# Shaping a minibinder against a DUF4304 domain-containing protein

A phenylalanine stands out on the target, where it follows a leucine and a valine to form a nonpolar stretch of loop. The target is a DUF4304 domain-containing protein from Pseudomonadota, possibly a single domain of it, and the design is a 64-residue minibinder.

Target sequence: MDAESFIASIHPLLKASGFKKSNATWRKDQGESVAVFNVQKSPWGGGAYCLNMGVYFHALGSEASPTESKCHVQRRLDVDSPASVVEAATEWFHARASLQGAALLAEADSKKGLVFHAVRTAASA

Starting binder: DDDDDSNNFNDPADAAVNVDVDKALEELEGEPVEEILDFFERDFARGKISPAQLLEVKRRLGLV

In silico complex, binder last:
Amino acid sequence: MDAESFIASIHPLLKASGFKKSNATWRKDQGESVAVFNVQKSPWGGGAYCLNMGVYFHALGSEASPTESKCHVQRRLDVDSPASVVEAATEWFHARASLQGAALLAEADSKKGLVFHAVRTAASA
Amino acid sequence: DDDDDSNNFNDPADAAVNVDVDKALEELEGEPVEEILDFFERDFARGKISPAQLLEVKRRLGLV
């Protein structure tokens, strides 16, 4: 499945989950945070693409519509069926909807994804 | 509440964000080296950092 077909299939599923699409990025305000899902194409062509997830915390920054790379917790998701991807992403976003929740999960699982220092500092407070 | 129907993967807003490498490395201090490299390689692929900046990151990470 190419990137355009993947987007066409996942768009209605993400919209049903409360996301709003801008280009290849979907955003959902979770109250304390913004969940960000992004499809990134390879710059070298060949039809390859990556699925990027992030959560941006309003306590840590003032972006209303953050890009995925500005998110305070980030993870790449393996390409799979659109329904499986939405299920996995929704669970991941929900678990990290609050800064405290994200900080606790970062302490418990540090082997995949990225966590900004400011998130880890919130767990120490 | 506006959905955008375009599928533009080359949106300048998504690709044109300048990256402060020193600040980003400070935010990511202590994270796995592979994940830090992937973060900067994503931005390099988007045109947000130069080849010289990516090389500097690799030097800071002990990879070169």
């Amino acid at each position: 499945m190419d990137a355009e077909s993947f987007i066409a299939s996942i768009h209605p599923l993400l919209k049903a989950s409360g996301f709003k699409k801008s280009n290849a990025t979907w955003r959902k305000d979770q109250g304390e945070s913004v969940a960000v899902f992004n499809v990134q194409k390879s710059p070298w062509g060949g039809g390859a693409y990556c699925l990027n997830m992030g959560v941006y915390f309003h306590a840590l920054g003032s972006e209303a519509s953050p890009t995925e790379s500005k998110c305070h917790v980030q993870r790449r998701l393996d390409v799979d069926s659109p329904a499986s991807v939405v299920e996995a992403a929704t669970e991941w976003f929900h678990a990290r909807a609050s800064l405290q929740g994200a900080a606790l999960l970062a302490e418990a699982d540090s082997k995949k994804g990225l966590v900004f220092h400011a998130v880890r500092t919130a767990a120490s407070a | 509440d506006d959905d955008d129907d375009s599928n533009n993967f080359n949106d300048p807003a998504d690709a044109a964000v300048n990256v402060d490498v020193d600040k980003a490395l400070e935010e990511l201090e202590g994270e796995p080296v592979e994940e830090i490299l992937d973060f900067f390689e994503r931005d390099f692929a988007r045109g947000k950092i130069s080849p010289a900046q990516l090389l500097e990151v690799k030097r800071r990470l002990g990879l070169v």

All structures and outcomes here are computed predictions, untested by experiment.

At the start, binder L28, E31 and F39 gather around the target's L114–F116 loop. Binder R42 and R46, in the second helix, form salt bridges with target E68. The binder's long N-terminal loop runs past target K21 and N23 and sets F9 against target A3, I7, A24, V39 and K41. Each candidate is made from, and compared with, the working design, meaning the best so far.

## A16→G + L28→I

A16→G + L28→I is predicted to strengthen binding. Binder position 16 has no lasting target contact either way, and I28, in the first helix, rests on target L114 and F116 as leucine did. Elsewhere, binder F39 and D43 gain contacts with target S69, while binder V17 leaves target K70 and binder E35 leaves target L114. Isoleucine's different branching may adjust the fit, but neither mutation is tested alone. Both enter the working design.

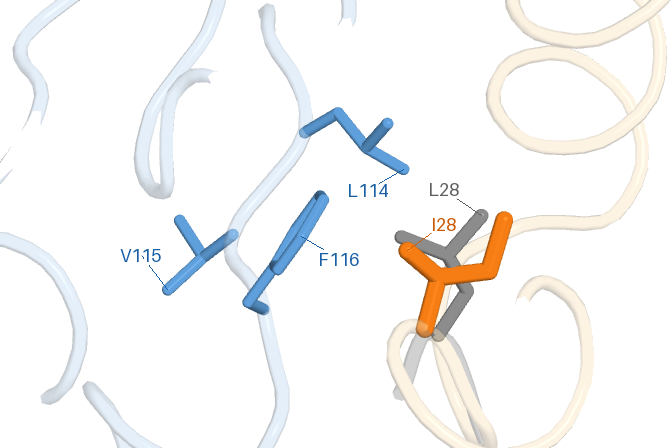
L28→I beside target L114, V115 and F116, with the old side chain gray, the new one orange and target residues blue. Throughout, dashed lines are the polar contacts of just the one model drawn; the text follows the consensus of the predictions, so the two can differ.

## D4→I + S6→Y + D11→T

Predicted affinity is lower with D4→I + S6→Y + D11→T. In the binder's loop, D4 and S6 hydrogen-bond to target K21 and N23, and D11 pairs with target R27. None of the replacements holds a contact, and the binder shifts. The lost polar interactions probably contribute, and the working design stays as it is.

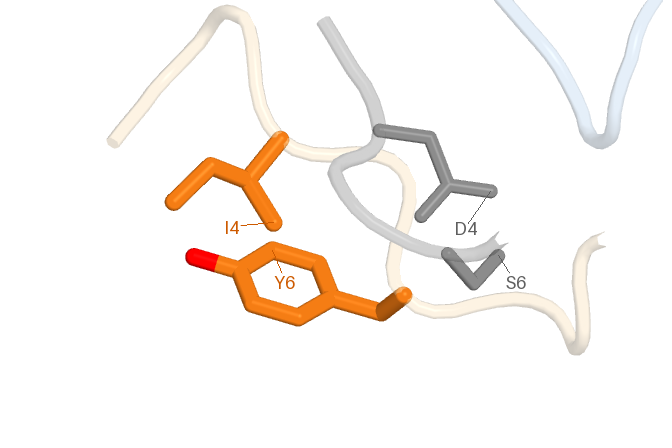
D4→I and S6→Y, with the old binder overlaid on the new pose.

## F9→Q + R42→L

F9→Q + R42→L is predicted to weaken binding greatly. In the working design, F9 covers a largely nonpolar patch, while R42 bridges to target E68 and hydrogen-bonds to target Q40 and Q74. The candidate cannot be placed reliably, so its contacts are unknown. Plausibly glutamine is too polar for the first site and leucine too greasy for the second.

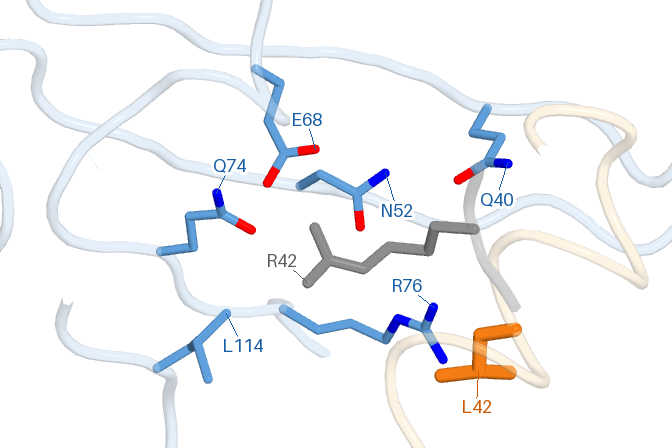
R42→L overlaid on the earlier pose, near target Q40, E68, Q74 and R76.

## E31→D + R42→K

With E31→D + R42→K, predicted affinity falls. Binder E31 lies against target L114, hydrogen-bonds to the V115 backbone and pairs with R120; the shorter aspartate only grazes that area. Binder K42 keeps none of arginine's contacts, and the pose shifts, breaking salt bridges to target R27 and R76. Both mutations preserve charge, which suggests that reach and hydrogen-bond geometry matter too.

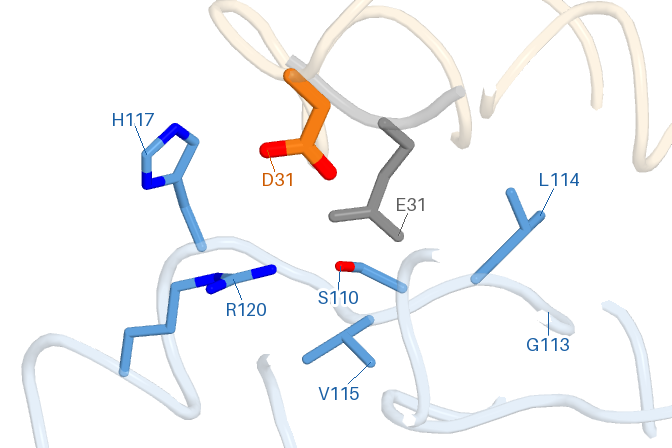
E31→D near target L114, V115, H117 and R120.

## D5→I + F44→D

The pair D5→I + F44→D is predicted to weaken binding. Binder position 5 only brushes the target, and position 44 has no steady contact, although neighbouring D43 loses its hydrogen bond to target S69. Aspartate is a poor helix former, so it may unsettle the binder's second helix.

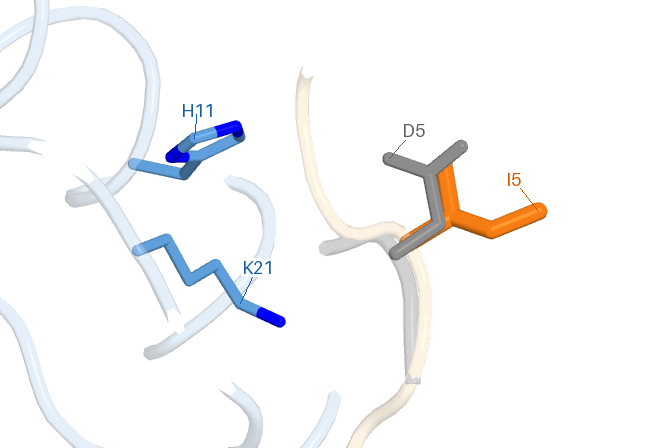
D5→I near target H11 and K21.

## F9→D + R42→F

Predicted affinity is far lower for F9→D + R42→F, and no trustworthy complex emerges. Judging from the old contacts, binder D9 would bring a charge to target I7 and V39, while binder F42 could not pair with target E68. Either mismatch could be responsible.

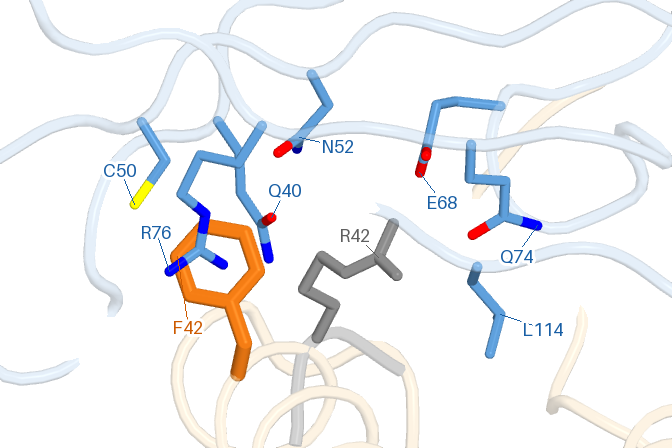
R42→F superimposed on the earlier pose, among target Q40, E68, Q74 and R76.

## R42→N + A45→F

R42→N + A45→F lowers predicted affinity. Binder N42 hydrogen-bonds to target Q40 and E68, but lacks arginine's salt bridge and its link to target Q74. Binder F45 keeps alanine's contact with target P43 and extends to W44. The added aromatic packing apparently fails to offset a shorter, neutral residue at 42.

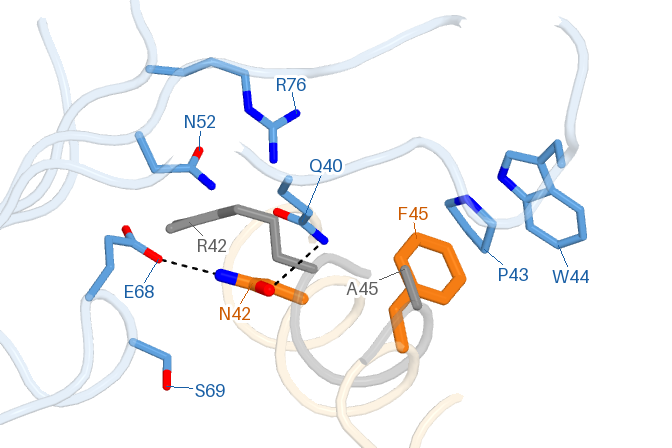
R42→N and A45→F with target Q40, P43, W44 and E68.

## D2→E + D43→L + K48→L

D2→E + D43→L + K48→L raises predicted affinity. Binder D43 and K48 give up hydrogen bonds to target S69, which L43 merely skims. Binder position 2 loses a faint contact with target K21, and binder F39 leaves target F116. These losses do not explain the gain, though leucine at 43 may stabilize the helix. All three mutations are carried forward.

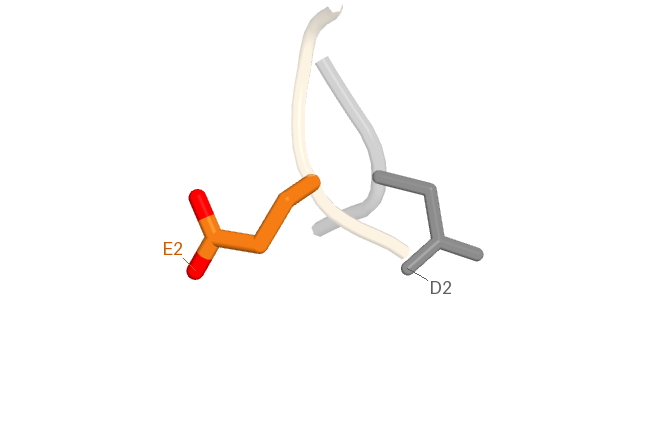
D2→E, with no target residue near enough to show.

## D3→Y + N8→I + L54→F

Binding is predicted to strengthen with D3→Y + N8→I + L54→F. Binder Y3 drops aspartate's contacts with target H11, K15 and K21, and binder D4 lets go of target K21 and S22. Binder I8 retains the backbone hydrogen bond with target A24, and the binder's N10 backbone gains one to target N23. F54, in the binder's third helix, has no stable target contact. The cause is unclear, but the tip of the loop appears dispensable for contact. The working design takes all three.

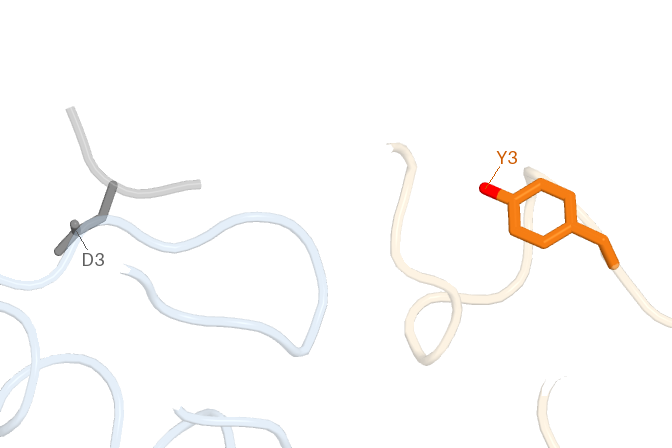
D3→Y, with the old binder superimposed on the new pose.

## D11→S + R42→P + R46→Y

D11→S + R42→P + R46→Y sharply lowers predicted affinity and leaves the binder's placement uncertain. The mutations remove the binder's charged partners for target R27 and E68. Proline also lacks the backbone NH that a helix uses, so distortion may compound the loss.

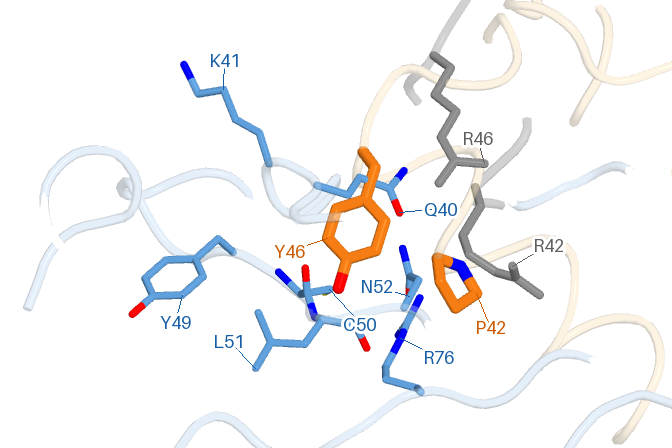
R46→Y and R42→P overlaid on the earlier pose, near target Q40, K41, N52 and R76.

## F39→T + R42→Y

Much weaker binding is predicted for F39→T + R42→Y, which finds no dependable pose. Binder F39 ordinarily lies against target S69, Q74 and L114. Threonine is probably too small to cover that surface, and tyrosine at 42 offers no positive charge to target E68.

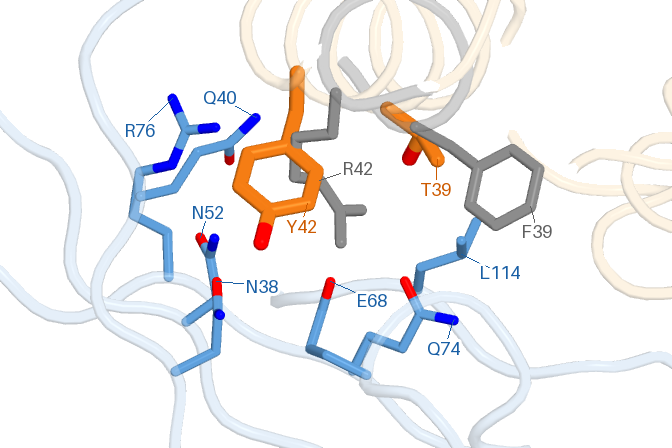
R42→Y and F39→T placed on the earlier pose, beside target Q40, E68, Q74 and L114.

## I8→V + F9→R + E31→Y

For I8→V + F9→R + E31→Y, predicted affinity is far lower. The binder shifts, with V8 losing the backbone bond to target A24 and R9 leaving the nonpolar patch. Binder Y31 still meets target L114 and hydrogen-bonds to the G113 and V115 backbone, but the salt bridge to target R120 is gone. Disturbing separate anchors together may explain the size of the drop.

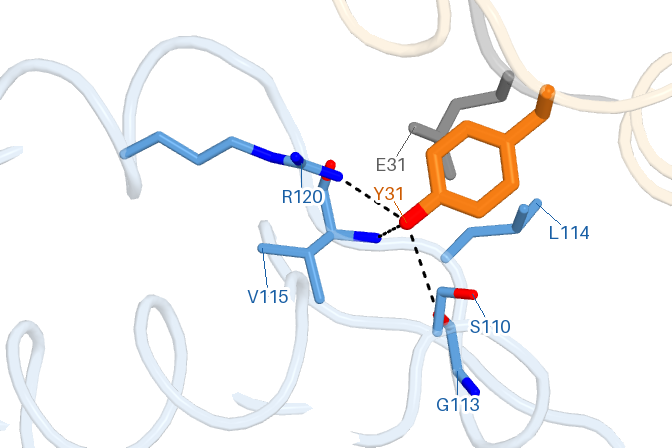
E31→Y beside target G113, L114, V115 and R120.

## I8→N + A13→D + E31→I

I8→N + A13→D + E31→I is predicted to weaken binding severely, with no reliable placement. Binder A13 has only glancing contacts to lose, and I8 bonds through its backbone. Isoleucine at 31 cannot reproduce glutamate's polar bonds to target V115 and R120, making it a plausible but unproven cause.

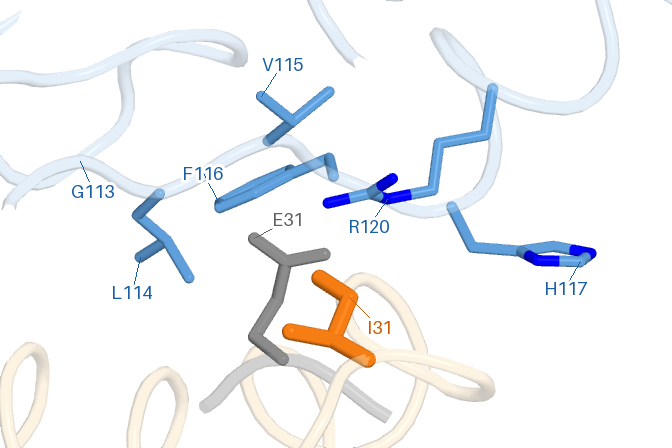
E31→I with target L114, V115, F116 and R120.

## N10→I + A13→S + E27→M

Predicted affinity drops steeply with N10→I + A13→S + E27→M. Binder M27 preserves glutamate's packing against target F116 and its backbone bond with H117. In the binder's loop, I10 loses the backbone hydrogen bond to target N23, and S13 loses faint contacts around target T67. These modest changes do not fully explain so large an effect.

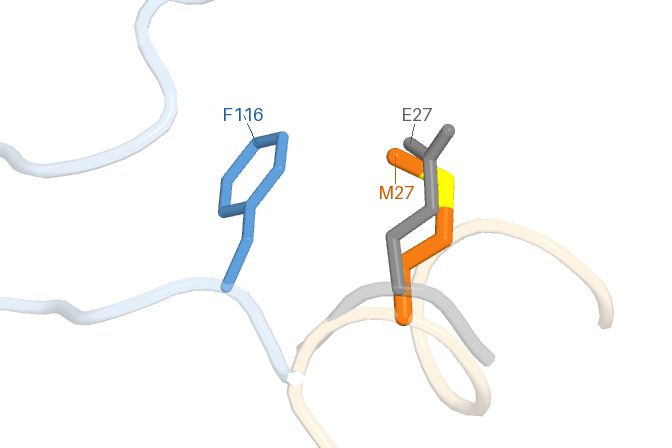
E27→M next to target F116.

## F9→N + I28→V + E31→D

The combination F9→N + I28→V + E31→D gives much lower predicted affinity and no credible pose. Each mutation shrinks an interface side chain. Binder N9 is probably too small and polar for target I7 and V39, V28 offers less surface to target L114 and F116, and D31 may again fall short of target R120.

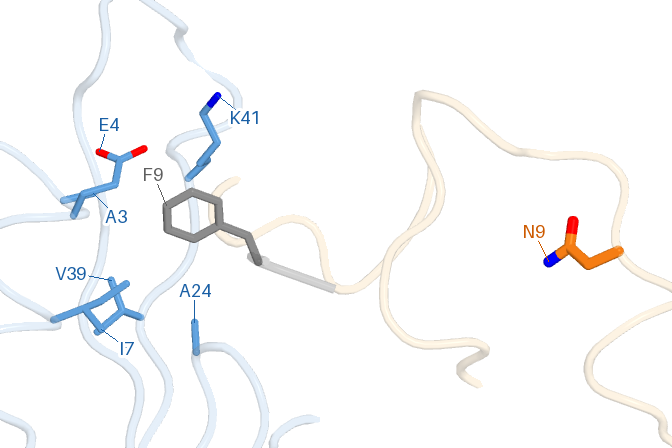
F9→N overlaid on the earlier pose, among target A3, I7, A24, V39 and K41.

## I8→N + P32→S

I8→N + P32→S is predicted to weaken binding greatly. Binder N8 keeps the backbone bond with target A24 and adds packing against N23, while binder S32 loses only a light touch on target S110. The contacts do not account for the result. Proline may brace the binder's loop beside E31, or isoleucine may favor a useful backbone shape beside F9.

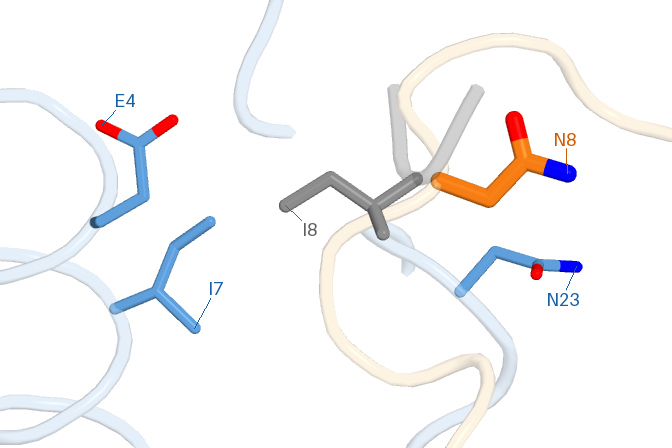
I8→N near target E4, I7 and N23.

## D1→S + N18→D

Predicted affinity is higher with D1→S + N18→D. Neither binder loop position holds a target contact before or after, although binder F9 regains its packing against target A24. Any benefit is presumably indirect. Both mutations are kept.

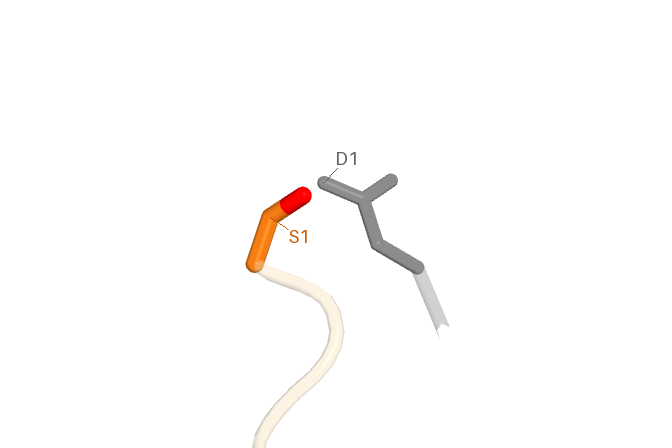
D1→S, with the old binder overlaid on the new pose.

## The resulting design

The best design overall carries D1→S + D2→E + D3→Y + N8→I + A16→G + N18→D + L28→I + D43→L + K48→L + L54→F. Its predicted affinity is far higher than that of the start, and its interface is modelled with confidence.

Final binder: SEYDDSNIFNDPADAGVDVDVDKALEEIEGEPVEEILDFFERLFARGLISPAQFLEVKRRLGLV

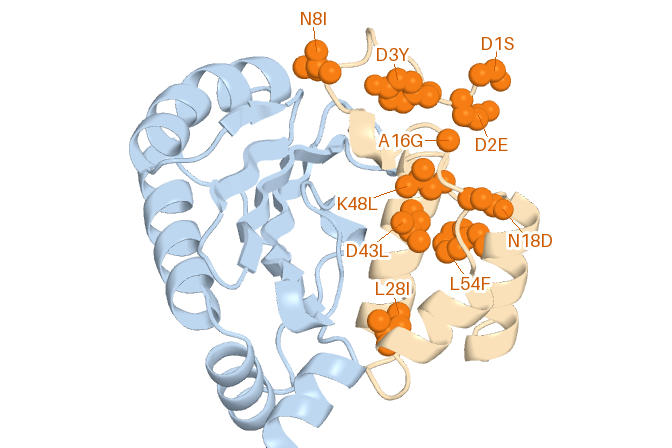
The final complex, with the target pale blue, the binder pale orange and side chains that differ from the start as orange spheres.

## What this target wants from a binder

The predictions favor nonpolar cover for two target patches. Binder F9 supplies an aromatic ring for the patch around target I7 and V39, flanked by backbone hydrogen bonds from binder I8 and N10. Binder I28 and F39 supply bulky hydrophobic side chains for the target's L114–F116 loop.

They also favor charged side chains with enough reach: glutamate at binder 31 for target R120 and the V115 backbone, and arginine at binder 42 for target E68 and Q74. Binder D11, D38 and R46 add salt bridges to target R27, R76 and E68, respectively.

The predictions disfavor polar or charged residues at binder 9, and replacements at 31 or 42, even those of the same charge. They also counsel caution in changing binder I8, N10, D11, P32 and F39. Because every candidate combines mutations, these preferences are inferences. The predicted gains all come from keeping the main anchors and varying the residues around them.